# Changing a minibinder against RsfS, residue by residue

The target was the ribosomal silencing factor RsfS from Spirochaetota, and the starting design was a helical minibinder of 71 residues. All structures and binding outcomes here were computed, and none was tested by experiment.

Target sequence: MKKEQEIAKEFIKILDDKKVEDISCIMISEALPIADYFIIGTVQSSHQVSAIVKEAEDLARKFNFRIINRHATEQNGWFLLDFNIVIIHLFTPEMREYYQLENLWKKYAVNKESLEPLKH

Starting design: MLSIAELQEKVFEVAAEVVRELKAGEGFSSLIEKVNKKMEEKGLHDVDASMIMFLLNQAMAIHYEELKKKQ

The binder's third helix supplied most of the interface. Its Met53 and Phe54 rested on target Trp78, while Met60, Ala61 and Tyr64 covered a nonpolar surface including target Leu32, Ile34, Leu104, Trp105 and Tyr108. Phe28, in the second helix, lay against the target's strands, and the loop residue Leu22 met target Leu32, Pro33 and Ile34.

Hydrogen bonds joined binder Ser29 to target Asp82, binder Asp48 and Ser50 to target Asn76, and binder Asn57 to target Trp105. Each mutant was built on the running best, initially the starting design, and compared with it.

## F28P

F28P gave a large predicted loss. Binder Phe28 had packed on target Leu80, Ile87 and His89; proline kept the first two and met Ile34 in place of His89. Its small ring may have filled the site poorly, or its rigid backbone may have disturbed the second helix.

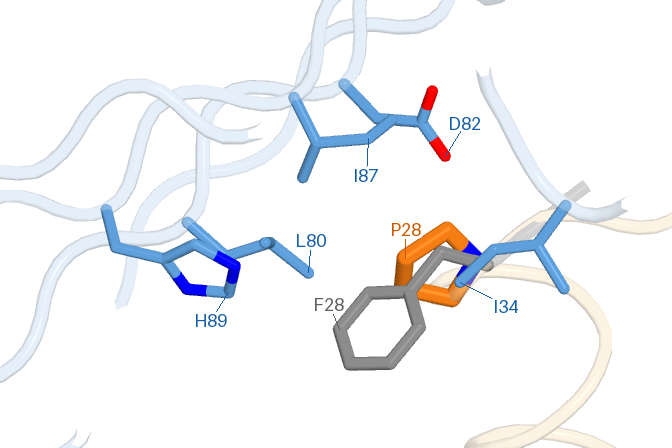
F28P near target Ile34, Leu80, Ile87 and His89, with the old side chain gray, the new one orange and target residues blue. Dashes in these pictures mark polar contacts in a single prediction; the description keeps to bonds found in a majority of the models.

## M53L

With M53L, predicted binding was unchanged. Methionine had reached from the binder's third helix to target Trp78 and Leu80, whereas the shorter leucine met only Trp78. Binder Phe28 also gained contact with target Phe38. Covering the tryptophan with a nonpolar side chain seemed sufficient.

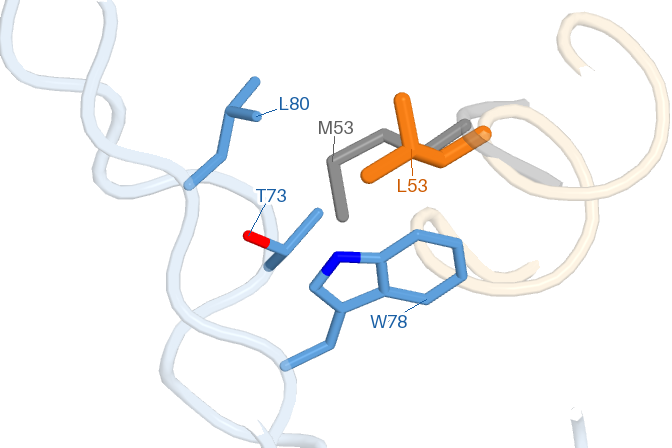
M53L beside target Thr73, Trp78 and Leu80.

## Q58I

Q58I was predicted to make little difference. Binder Gln58 had only grazed target Leu104, and isoleucine settled against it. The pairing was chemically suitable, but probably too peripheral to matter.

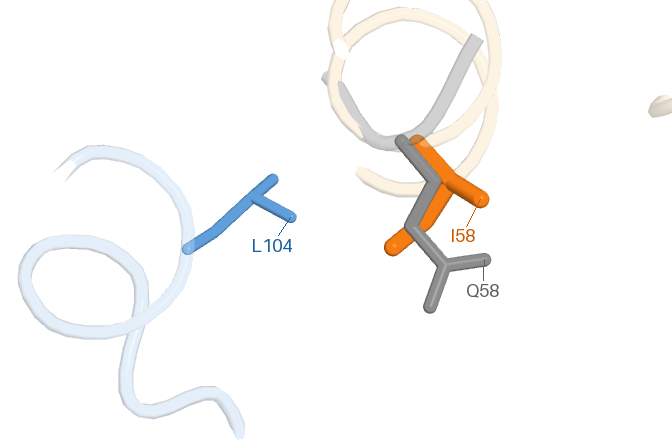
Q58I beside target Leu104.

## N57Q+H63M

N57Q+H63M was predicted to weaken binding. Like asparagine, binder Gln57 touched target Leu101 and hydrogen-bonded to Trp105. Position 63 went from brushing target Leu32 to having no consistent contact. Elsewhere, packing fell away between binder Leu22 and target Pro33, and between binder Phe28 and target His89. The longer amide may have nudged the binder out of position, though the two changes could not be separated.

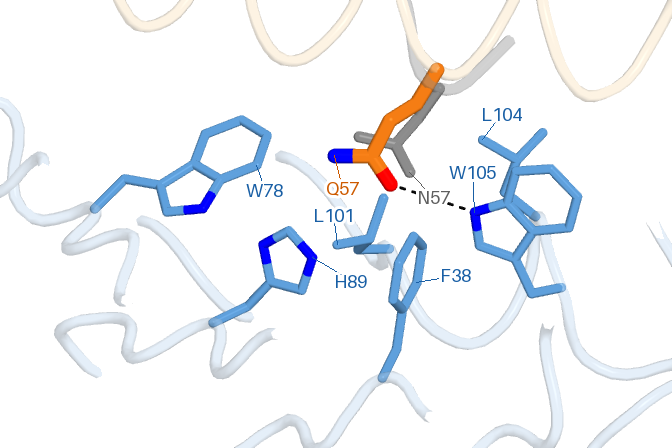
N57Q among target Phe38, Trp78, Leu101 and Trp105.

## N57V

N57V was predicted to diminish binding sharply. Valine packed on target Leu101, Leu104 and Trp105, but could not hydrogen-bond to the tryptophan as binder Asn57 had. A small polar side chain apparently suited this spot despite its nonpolar surroundings. Valine's branching, unfavorable in helices, may have added to the cost.

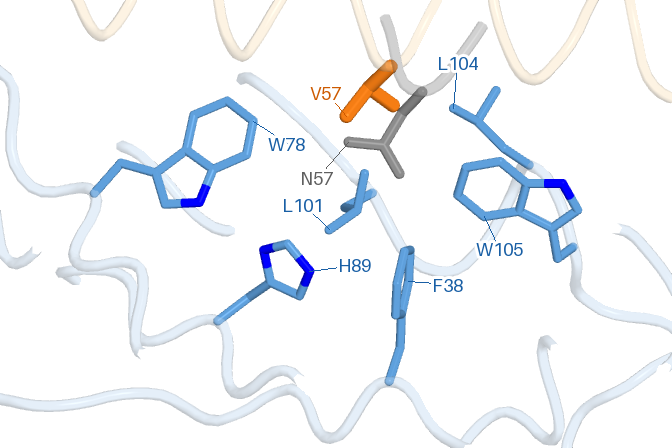
N57V among target Leu101, Leu104 and Trp105.

## N57M+Q58M

Predicted binding was reduced with N57M+Q58M. Binder Met57 spread across target Phe38, Trp78, Leu101 and Trp105, and Met58 leaned on Leu104. However, the hydrogen bond to Trp105 disappeared, as did binder Phe28's contact with target His89. Since position 58 had tolerated isoleucine, replacing Asn57 was the likelier cause.

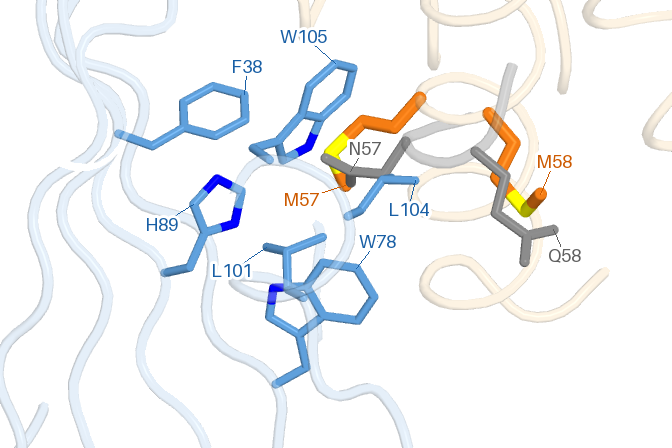
N57M+Q58M near target Phe38, Trp78, Leu101, Leu104 and Trp105.

## D48F+M60Q

D48F+M60Q brought a large predicted loss, and the binder could no longer be placed reliably on the target. Its loop residue Asp48 had hydrogen-bonded to target Asn76, and its Met60 had nestled among Leu32, Ile34, Phe38 and Trp105. One change removed a polar partner and the other introduced an amide at a nonpolar patch, so either could have been responsible.

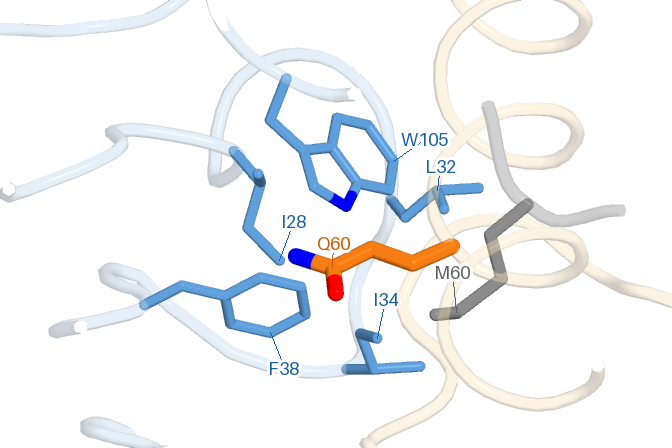
M60Q, overlaid on the earlier design's pose, near target Leu32, Ile34, Phe38 and Trp105.

## F54L+A61Q

F54L+A61Q left predicted binding about where it was. Both third-helix positions kept their partners: Leu54 rested on target Trp78 and Tyr99, and Gln61 on Leu104 and Trp105. This suggested that position 54 did not require an aromatic ring and that position 61 had room for more than alanine.

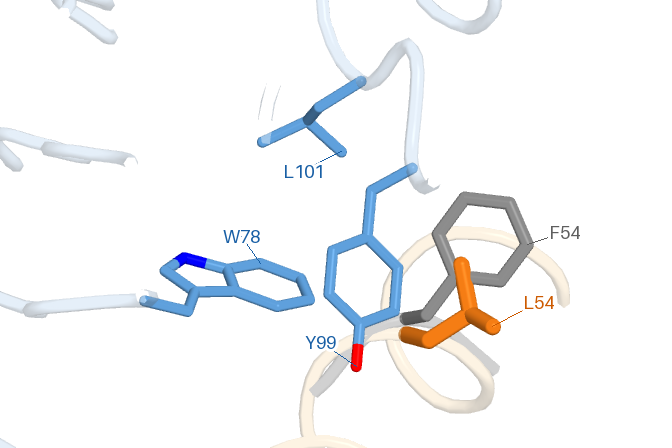
F54L beside target Trp78, Tyr99 and Leu101.

## Q58E+E65A

For Q58E+E65A, predicted binding held steady. Alanine removed binder Glu65's salt bridge to target Lys107 and its hydrogen bond to Tyr108. Meanwhile, binder Glu58 and Phe54 took up packing on target Leu104 as Ala61 left it. Exposed salt bridges often add little because water competes for the charges, although compensation by Glu58 remained possible.

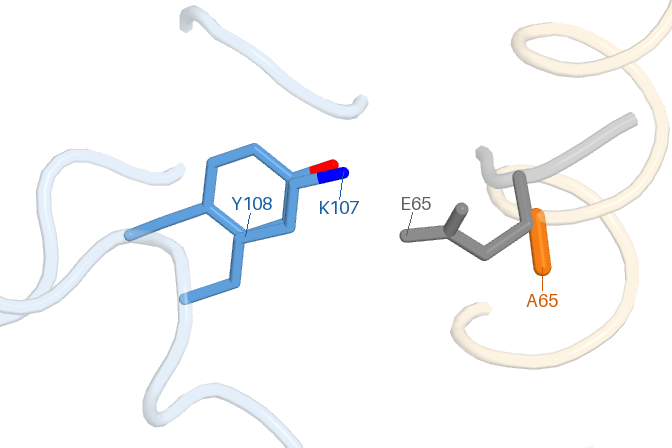
E65A beside target Lys107 and Tyr108.

## M53I

M53I produced no clear predicted gain or loss. Isoleucine preserved the binder methionine's contacts with target Trp78 and Leu80. As with leucine, a medium-sized nonpolar side chain appeared to be enough.

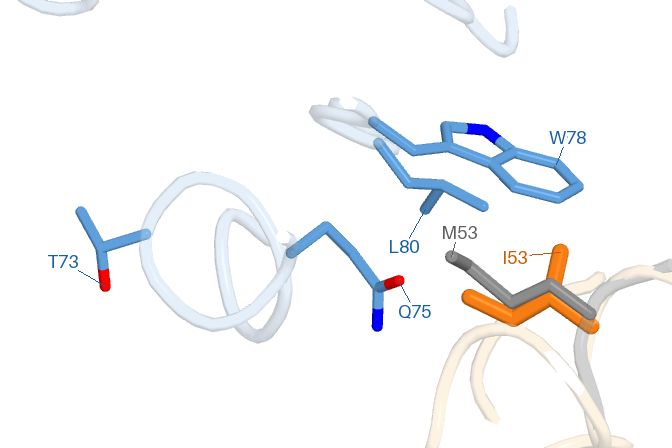
M53I beside target Thr73, Trp78 and Leu80.

## L22Y

Predicted binding was unchanged by L22Y. In the binder's loop, tyrosine gave up leucine's contact with target Leu32, stayed on Pro33 and Ile34, and hydrogen-bonded to the Pro33 backbone. The new bond may merely have replaced one with water.

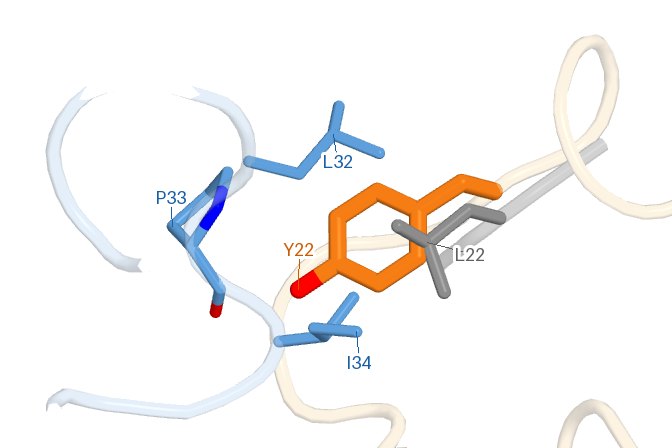
L22Y beside target Leu32, Pro33 and Ile34.

## L22Q

L22Q was also predicted to be neutral. Glutamine lost target Leu32 but still lay against Pro33 and Ile34. Tolerance of a polar residue implied that the binder depended little on burying this position.

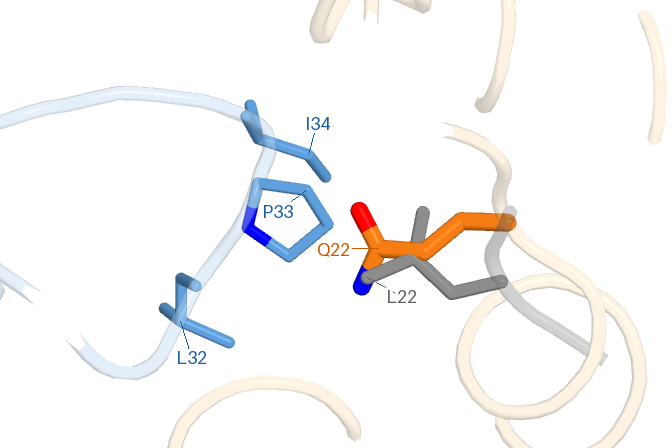
L22Q beside target Leu32, Pro33 and Ile34.

## F28W

F28W had little effect on predicted binding. Tryptophan kept target Ile87 and exchanged Leu80 and His89 for Ile34 and Phe38. Farther away, binder Lys68 gained a hydrogen bond to target Tyr108, while binder Met60 lost contact with Trp105. The larger ring seemed to redistribute the packing without improving it.

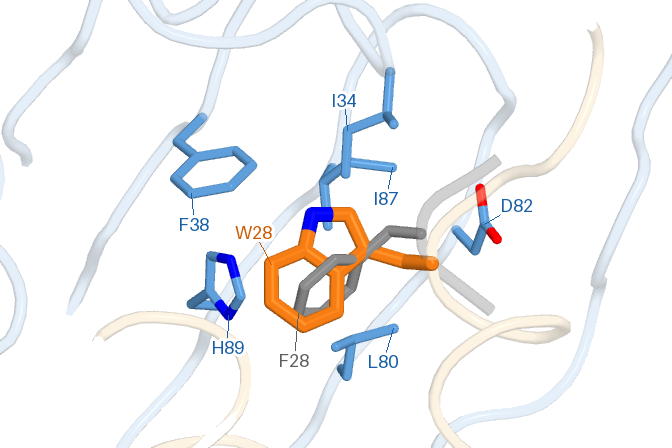
F28W among target Ile34, Phe38, Leu80, Ile87 and His89.

## L22F+I32A

With L22F+I32A, predicted binding stayed level. Binder Phe22 covered target Pro33 and Ile34 but not Leu32, and Ala32 lost isoleucine's faint contact with target Leu80. Binder Phe28 and Leu31 picked up target Phe38 and Ile34, respectively, perhaps offsetting these small losses. The starting design remained the running best.

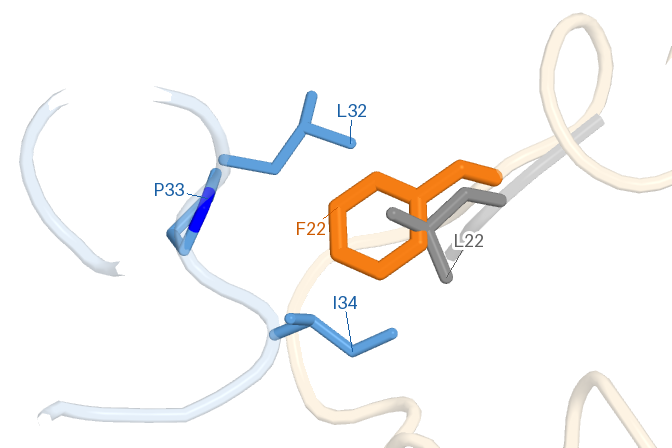
L22F beside target Leu32, Pro33 and Ile34.

## G27S

G27S was predicted to strengthen binding. Glycine, in the loop just before the binder's second helix, had skimmed target Ile34. Serine also came near Ile68, Asp82 and Asn84, but these light contacts did not explain the gain. Serine is less flexible than glycine and often caps the start of a helix, so it may have steadied Phe28 and Ser29. This mutant became the running best.

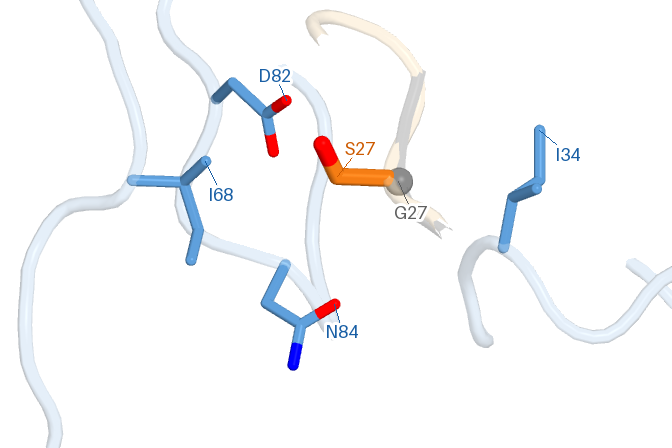
G27S near target Ile34, Ile68, Asp82 and Asn84.

## L22I+S29G

L22I+S29G, added to the Ser27 design, gave a predicted loss. Binder Ile22 kept leucine's contacts with target Pro33 and Ile34. Ser29 had hydrogen-bonded to target Asp82, including through the backbone, whereas glycine hardly reached it. Given the earlier tolerance at position 22, losing this polar attachment was the more plausible cause, though it was not tested alone.

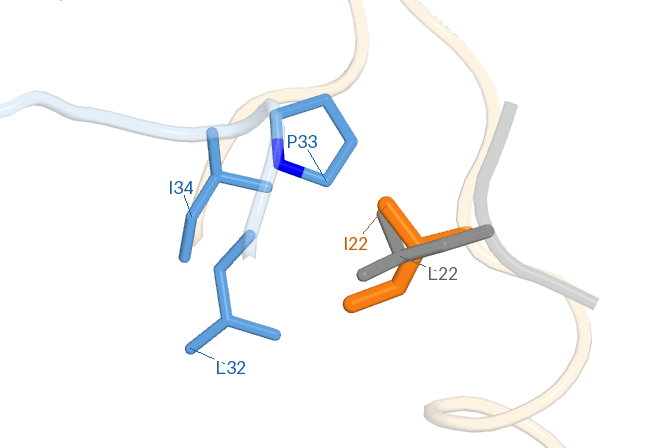
L22I beside target Leu32, Pro33 and Ile34.

## F28L+A61F

F28L+A61F was predicted to boost binding. Binder Leu28 retained target Ile34, Leu80 and Ile87 while releasing His89. Phe61 offered target Leu104 and Trp105 a broad ring in place of alanine's methyl group.

Elsewhere, binder Ser50 gained target Tyr99, Tyr64 gained Pro33, and Lys68 hydrogen-bonded to the Glu30 backbone. Binder Met60 withdrew from target Phe38 and Trp105, and Gln58 from Leu104. A smaller residue at one site and a larger one at the other may have seated the binder better, but neither could be credited alone. Both were carried forward with Ser27 as the running best.

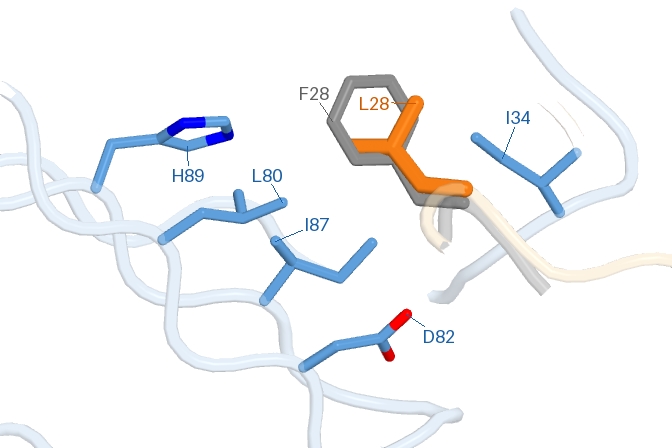
F28L among target Ile34, Leu80, Ile87 and His89.

## D48L

D48L was predicted to weaken binding severely, leaving no trustworthy placement of the binder. Leucine could not reproduce binder Asp48's hydrogen bond to target Asn76. Aspartate may also have stabilized the turn into the third helix. Replacing it was thus damaging by itself, which left the effect of the earlier M60Q unresolved.

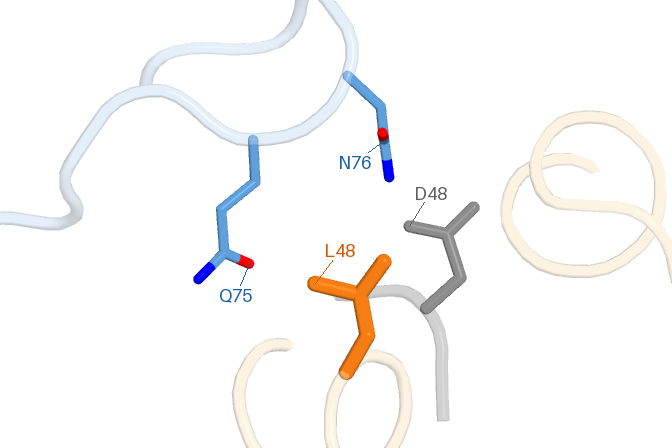
D48L near target Gln75 and Asn76.

## The final design

The best design overall carried G27S+F28L+A61F. It showed a large predicted gain over the start, and its interface was modelled with confidence.

Final design: MLSIAELQEKVFEVAAEVVRELKAGESLSSLIEKVNKKMEEKGLHDVDASMIMFLLNQAMFIHYEELKKKQ

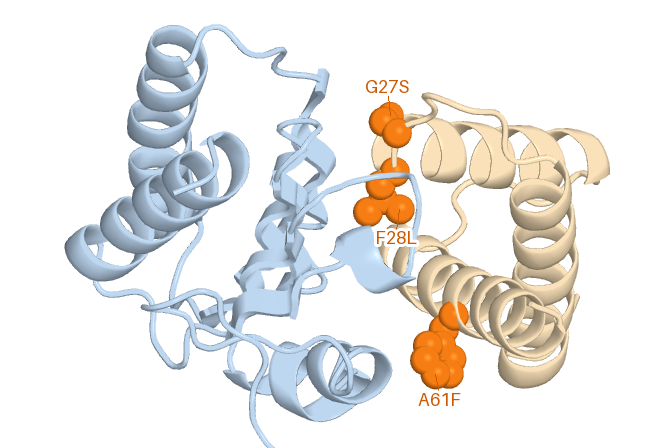
The final complex, with the target pale blue, the binder pale orange and the side chains that differ from the start as orange spheres.

## What RsfS wants from a binder

The predictions favored a nonpolar interface held by a few well-placed polar residues: binder Asp48 at target Asn76, Asn57 at Trp105 and, less certainly, Ser29 at Asp82. They also preferred serine to glycine at binder position 27.

For packing, they favored binder Leu28 against target Ile34, Leu80 and Ile87, combined with Phe61 against Leu104 and Trp105. Nonpolar residues at binder positions 53 and 54 covered target Trp78, with some freedom of shape, while Met60 and Tyr64 covered the loop around target Leu32. Binder positions 22 and 58 tolerated both polar and nonpolar residues, and the Glu65 salt bridge appeared dispensable.

The predictions argued against proline at binder position 28, nonpolar replacements for Asp48 or Asn57, and probably glycine at 29 or a longer amide at 57. Extra packing did not make up for a lost hydrogen bond to target Trp105.